A binder for this site had to cover a greasy patch of leucine, valine, methionine and isoleucine side chains while also satisfying the arginine and the exposed backbone groups at its rim. Nonpolar surface pays when it is buried snugly, whereas polar groups need partners to replace the water they give up. The target was a transposase IS204/IS1001/IS1096/IS1165 zinc-finger domain-containing protein from Ferrimicrobium acidiphilum, possibly just one domain of it, and the binder was a 63-residue minibinder. Every structure and binding outcome here was computed, and none was measured.

Target sequence: MRATSLVKQMLGLRSVTVIEVLVRPHELLIKLRLTRSRLVCPKCSYATRACYDTRTLDSRWRHLDIGTHQTWLSCQLRRLRCPTHGVITEAVPFARPVGESRFTRDFEHLVAWGCAKMTVPNDSDHA

Starting binder: SRAARLKEAQTSKQVADTIYDHHFRNFMRAAKSMTAYRRMNLRKMRIYSNYSKEFQREIDALQ

Structure prediction before any mutation:
Amino acid sequence: MRATSLVKQMLGLRSVTVIEVLVRPHELLIKLRLTRSRLVCPKCSYATRACYDTRTLDSRWRHLDIGTHQTWLSCQLRRLRCPTHGVITEAVPFARPVGESRFTRDFEHLVAWGCAKMTVPNDSDHA
Amino acid sequence: SRAARLKEAQTSKQVADTIYDHHFRNFMRAAKSMTAYRRMNLRKMRIYSNYSKEFQREIDALQ
Repeated sequence: MRATSLVKQMLGLRSVTVIEVLVRPHELLIKLRLTRSRLVCPKCSYATRACYDTRTLDSRWRHLDIGTHQTWLSCQLRRLRCPTHGVITEAVPFARPVGESRFTRDFEHLVAWGCAKMTVPNDSDHA
Repeated sequence: SRAARLKEAQTSKQVADTIYDHHFRNFMRAAKSMTAYRRMNLRKMRIYSNYSKEFQREIDALQ
């Protein structure tokens, strides 16, 4: 089982393919691709196969740590023309709309959980 | 190429070892009363240790 498969399995992220993994002394850099062909508006349920364009630079998010490594996700996203919201970057399943947060939903949940002082015993990679 | 296969195997071993270490730390930090959680982490450690050994054999074969 290759590095991309191990990481995919460990992260438990849905609707993504792991393209590349780079291991650094304190960082794990993971390049992703969304597996779905439809672009989804992050502000509503509108979806289309019509791509307006592809953003040049990857979007990046801090994800849950793996051991002593900080985990960063990167993904090249596309834009769609939403009838209601105009030209907008597609939604991702693991994070809030681009520009709203540099953190995955799992990371944000971990921070909220730490404030509540409660541990989640069943390990779905809350690290 | 052979160099590309070697690099991929080395990265795969590093990932397996990183995930092993993650579960090891979870096991060491968990309260002893969390028996199911501790046992799950031990099971994961075994799985990723085995992957690391398989990748090491591949690295050895490509060098």

The binder's first helix lay across the target's helical residues A3, L6, V7 and M10, reaching V23 on a strand and the loop from I66 to H69. Its second helix met the target's M1, R2 and L6. Each round tested a variant against the parent, meaning the best design up to that point.

Round 1 tried E8L in the first helix, where the binder's glutamate lay against target R2 and formed a salt bridge with it. The swap was predicted to leave an about equally good binder. The binder settled into a different pose, however, with L8 against target A3, T4, E20 and V21. New contacts may have offset the lost charge pair, so the tie did not show that the bridge was dispensable in the original pose. The parent was retained.

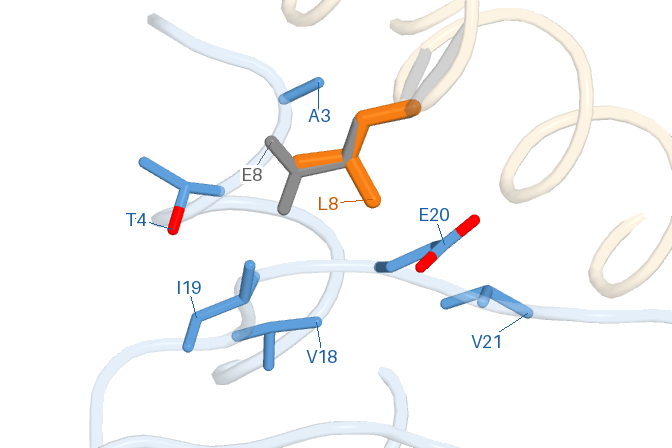
E8L near target A3, T4, E20 and V21, with the old binder laid onto the new pose, the old side chain in gray, the new one in orange and target residues in blue. Here and below, any dashes link polar atoms that lie close in one sampled model; some don't hold up in repeat predictions, and the text doesn't count them.

Round 2 made E58N, changing the second-helix glutamate that also formed a salt bridge with target R2. According to the model, this likely diminished binding. N58 found no lasting partner, and binder S12 lost its contact with R2. Asparagine is shorter and uncharged, so it probably could not hold the arginine in place. E58 stayed.

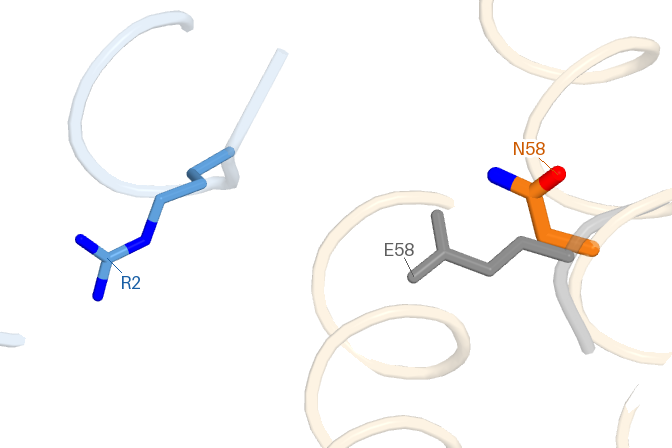
E58N beside target R2.

Round 3 returned to the other partner of target R2 with E8Y. Introduced into this binder, the change was predicted to impair binding severely, and it was dropped. The model could not place the variant reliably, leaving no contacts to interpret. Since leucine had also removed the charge, the rigid bulk of tyrosine may have been the additional problem.

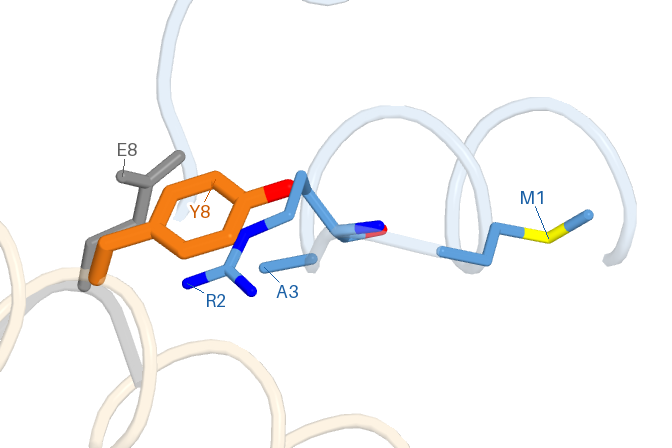
E8Y near target M1, R2 and A3, with the variant laid onto the parent's pose.

Round 4 tested R5Q, at a first-helix position with no persistent contact with the target. The variant's modelled grip was about as tight as before. Q5 likewise stayed clear of the target, and although binder S12 slipped away from target R2, this carried no evident cost. The parent was unchanged.

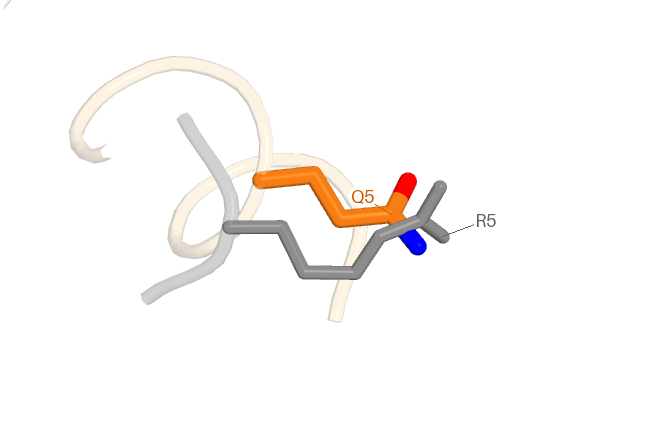
R5Q, with no target residue near enough to be drawn.

Round 5 combined S12K+H22Q in the first helix. Binder S12 had touched target R2 and A3 and hydrogen-bonded to the A3 backbone, while H22 had rested against target M10, I66 and G67 and hydrogen-bonded to the G67 backbone. Against the parent, the pair likely lost on binding by a wide margin. No dependable complex emerged. Lysine would have put a long, positive side chain near R2, and glutamine lacks histidine's flat ring, but neither could be blamed alone. Both were discarded.

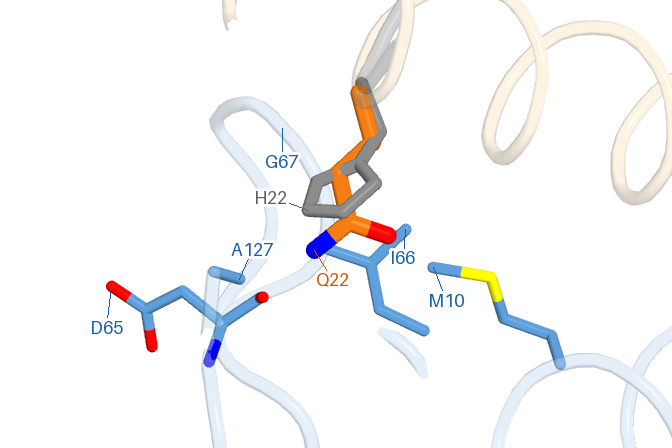
H22Q near target M10, D65, I66 and G67, with the variant laid onto the parent's pose.

Round 6 introduced Y51L in the second helix, where the tyrosine had leaned on target M1 and L6. In the computed complex, this was an affinity-enhancing change. Yet L51 only grazed L6, binder Y48 lost its contact with L6, and S12 lost its contact with R2. The contacts did not explain the gain, though leucine favors helices and may have fitted the binder's own fold better. Y51L became part of the parent.

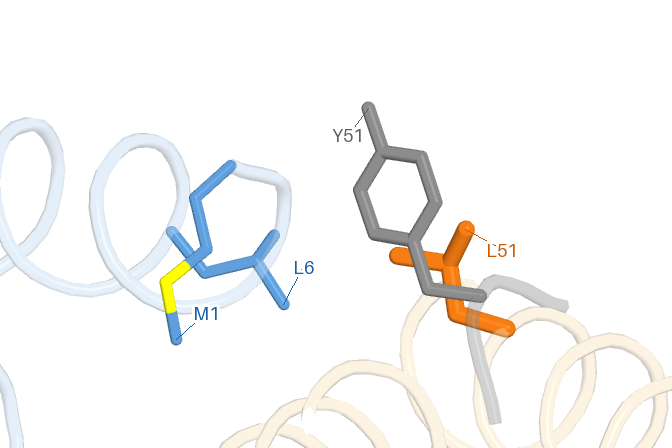
Y51L beside target M1 and L6.

Round 7 tried H23E, at a first-helix histidine that just brushed target M10. Swapping in glutamate was predicted to leave a weaker binder. E23 made no sustained contact, and the neighboring H22 lost its hold on M10. A carboxylate prefers water to a methionine side chain, which may have disturbed this edge of the patch. The change was not kept.

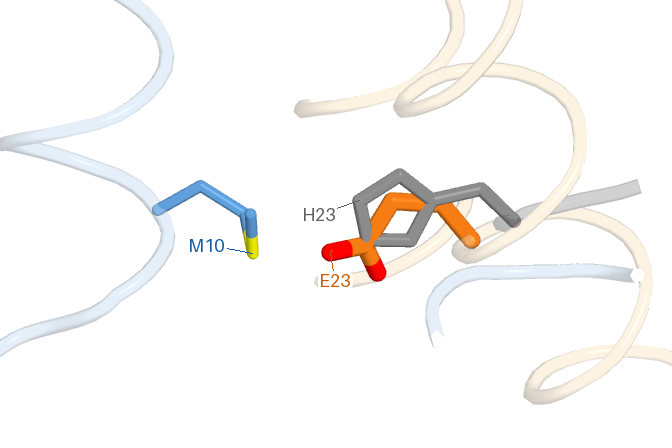
H23E beside target M10.

Round 8 made I19P, where the binder's isoleucine had nestled against target L6 and M10. The model indicated that this likely diminished binding drastically, and it gave no trustworthy placement for the variant. Proline lacks the backbone NH needed for helical hydrogen bonding, so it probably distorted the first helix as well as removing nonpolar bulk. I19 remained.

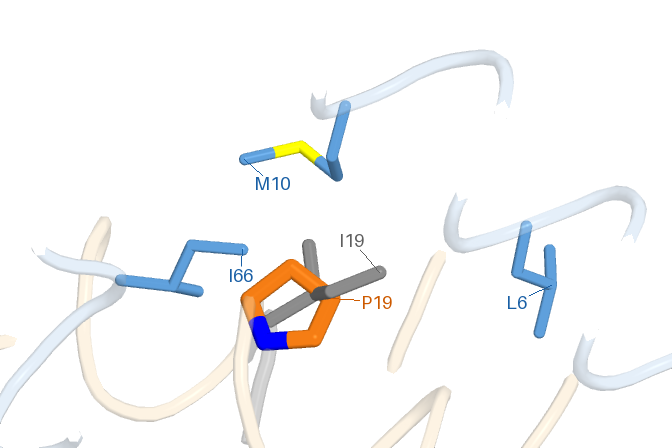
I19P near target L6, M10 and I66, with the variant laid onto the parent's pose.

Round 9 tested the adjacent position with T18I. The binder's threonine had touched only target H69. Once introduced, the change greatly improved predicted binding. I18 kept H69 and also reached target L28, on a strand, and I66, in the loop. Isoleucine branches at the same carbon as threonine but replaces the hydroxyl with an ethyl group, so it plausibly filled a greasy recess that the shorter, polar residue had left open. T18I was carried forward alongside Y51L.

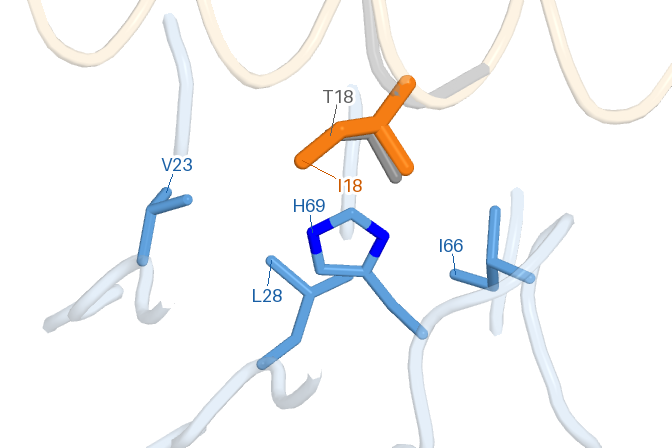
T18I among target V23, L28, I66 and H69.

Round 10 paired A9K+A16P in the first helix, where binder A9 had skimmed target R2 and A16 had skimmed target L6. The variant's expected grip was far looser than before, and its position on the target could not be settled. A mid-helix proline was a likely culprit, although lysine might also have been repelled by R2. The round could not separate the two, and neither was adopted.

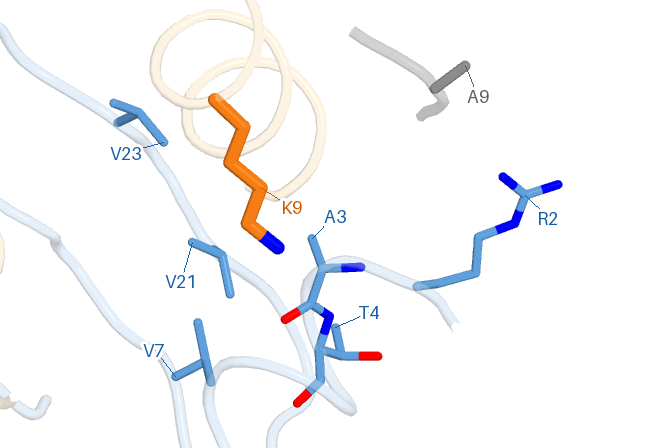
A9K near target R2, A3, T4 and V7, with the variant laid onto the parent's pose.

Round 11 tried A16F+H22G. Binder A16 had made only glancing contact with target L6, while H22 had covered target M10, I66 and G67 and bonded to the G67 backbone. Against the parent, this pair likely lost heavily on binding. F16 did meet L6, but G22 scarcely reached G67 and T68, and the hydrogen bond was gone. Binder T11, I18 and I19 picked up target V21, G67 and I66, respectively, while V15 lost L6 and V7 and I18 lost L28. The helix seemed to have shifted, whether pushed by the new ring or loosened by glycine. The parent stood.

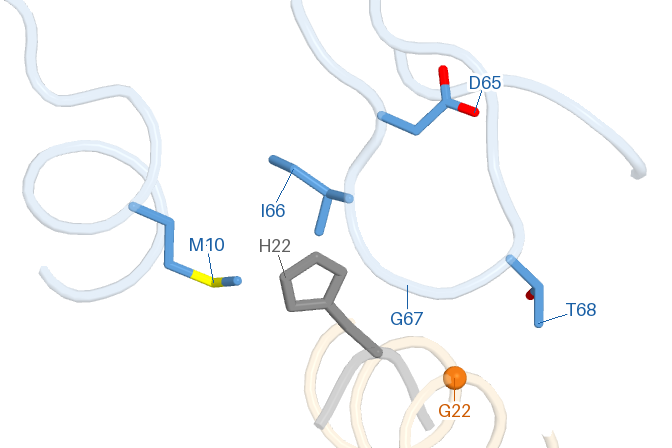
H22G near target M10, I66, G67 and T68.

Round 12 made L51A, shortening the binder leucine that lightly touched target L6. In the modelled complex, this was an affinity-reducing change. A51 had no regular contact with the target, and while binder Y48 regained L6, V15 lost V7. Leucine had now outperformed both a larger and a smaller residue, suggesting that a medium-sized nonpolar side chain best supported the surrounding packing. L51 was kept.

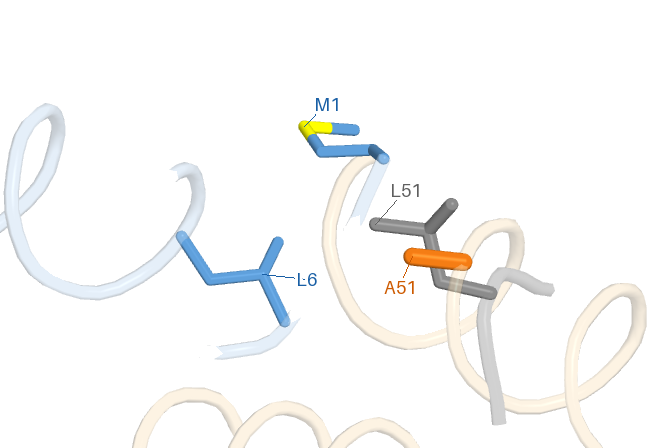
L51A beside target M1 and L6.

Round 13 tested I19F, again at the binder isoleucine resting on target L6 and M10. Swapping in the ring was predicted to leave a binder of about equal strength. F19 kept those partners and added target V7 and I66, but binder I18 lost L28 and I66. The larger residue appeared to gain surface at its neighbor's expense, and the parent stayed as it was.

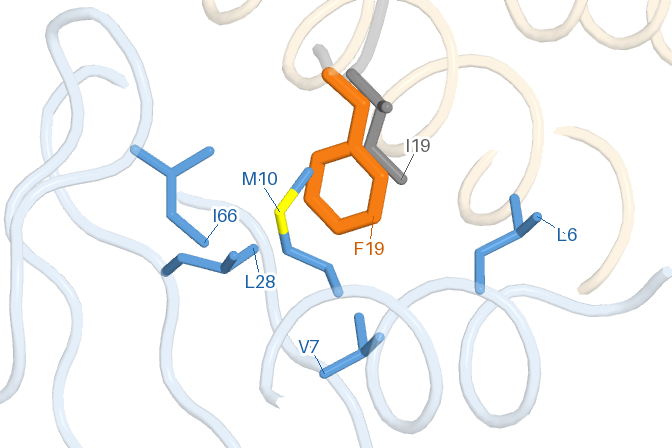
I19F among target L6, V7, M10, L28 and I66.

Round 14 combined H23F+F55Y. Binder H23 had been at the fringe of target M10, and F55, in the second helix, had lain against target M1 and L6. By the model's account, the pair likely enhanced binding. F23 made fuller contact with M10, while Y55 touched R2 and L6 and hydrogen-bonded to the M1 backbone. An aromatic ring suits methionine, and tyrosine's hydroxyl suits an exposed backbone group, so either or both could have helped. Both entered the parent.

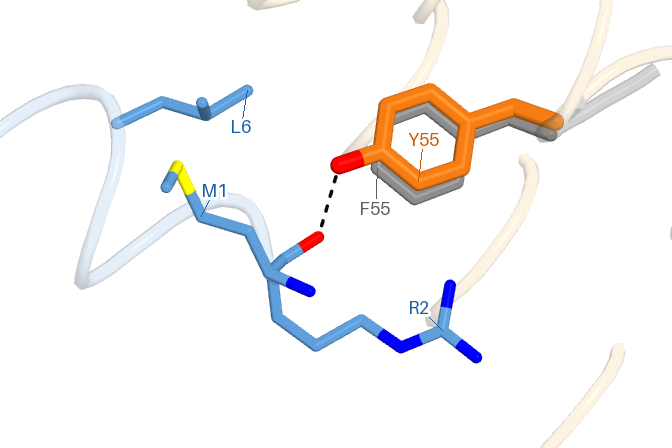
F55Y near target M1, R2 and L6.

Round 15 tried D60K, at a second-helix aspartate that had no stable partner on the target. This charge reversal had essentially no effect on predicted binding. K60 also stayed out of the interface, presumably facing solvent, and the change was not taken up.

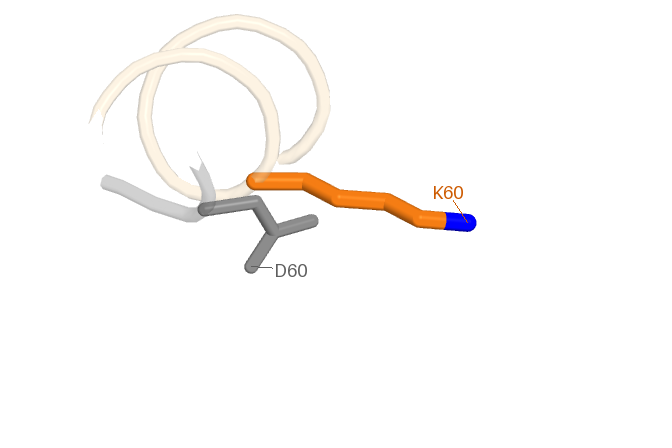
D60K, with no target residue close enough to be drawn.

Round 16 repeated I19F in the updated parent, where I19 still contacted target L6 and M10. The variant's computed grip was again no tighter or looser to any clear degree. F19 once more added V7 and I66, this time with no losses elsewhere, so the earlier trade with I18 could not be the whole explanation. The position seemed to tolerate extra nonpolar bulk without rewarding it, and I19 stayed.

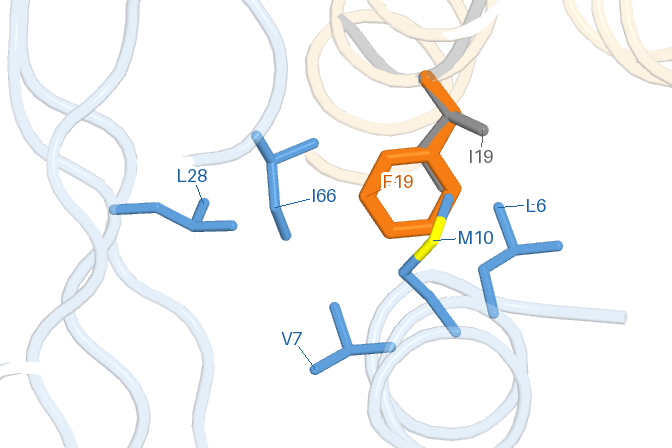
I19F in the updated parent, among target L6, V7, M10, L28 and I66.

Round 17 made V15F, where the binder's valine sat against target A3, L6 and V7. Against the parent, it likely lost on binding by a large margin, and the model found no convincing way to dock it. Valine already fitted closely against the target's helix, so a phenyl ring probably had no room. The change was rejected.

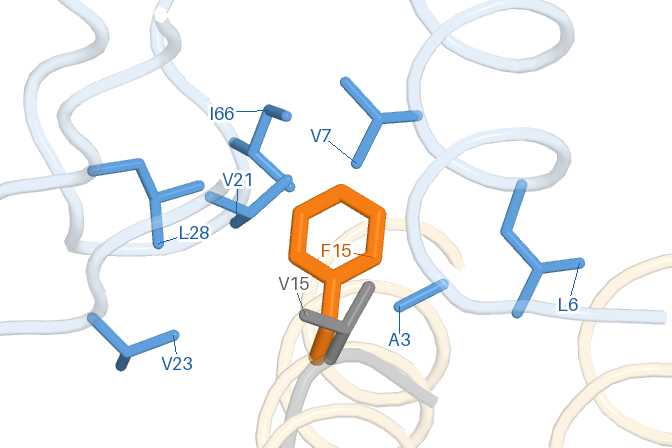
V15F near target A3, L6, V7 and L28, with the variant laid onto the parent's pose.

The best design overall came from round 14 and carried T18I+H23F+Y51L+F55Y. It was predicted to bind far better than the starting design, with a confidently modelled interface.

Final binder: SRAARLKEAQTSKQVADIIYDHFFRNFMRAAKSMTAYRRMNLRKMRIYSNLSKEYQREIDALQ

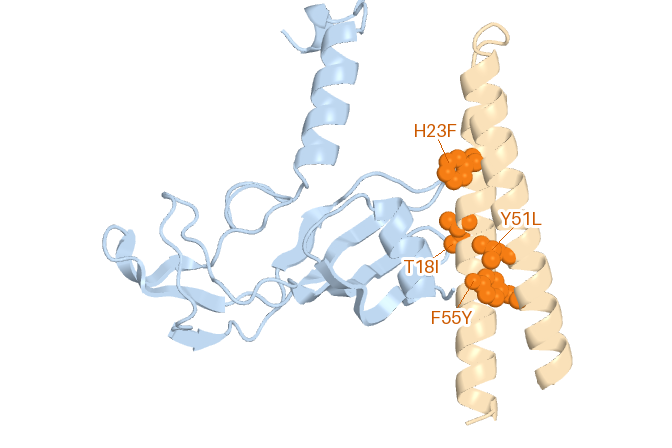
The whole final complex, with the target in pale blue, the binder in pale orange and the side chains that differ from the start as orange spheres.

The predictions favored a first helix with nonpolar side chains sized to the target's patch: a compact valine at binder position 15 against A3, L6 and V7, isoleucine at 18 reaching L28, I66 and H69, and isoleucine or phenylalanine at 19 over L6 and M10. In the second helix, they preferred leucine at 51 to tyrosine or alanine. Binder F23 on target M10 and Y55 at the target's M1 backbone were favored as a pair.

At the rim, the predictions supported keeping binder E58, and more tentatively E8, paired with target R2. Binder S12 and H22 supplied hydrogen bonds to the backbone of target A3 and G67, though neither was changed alone. The models argued against proline within the first helix, phenylalanine at 15, tyrosine at 8 and glutamate at 23, and they offered no gain from the changes at 5 and 60, away from the target.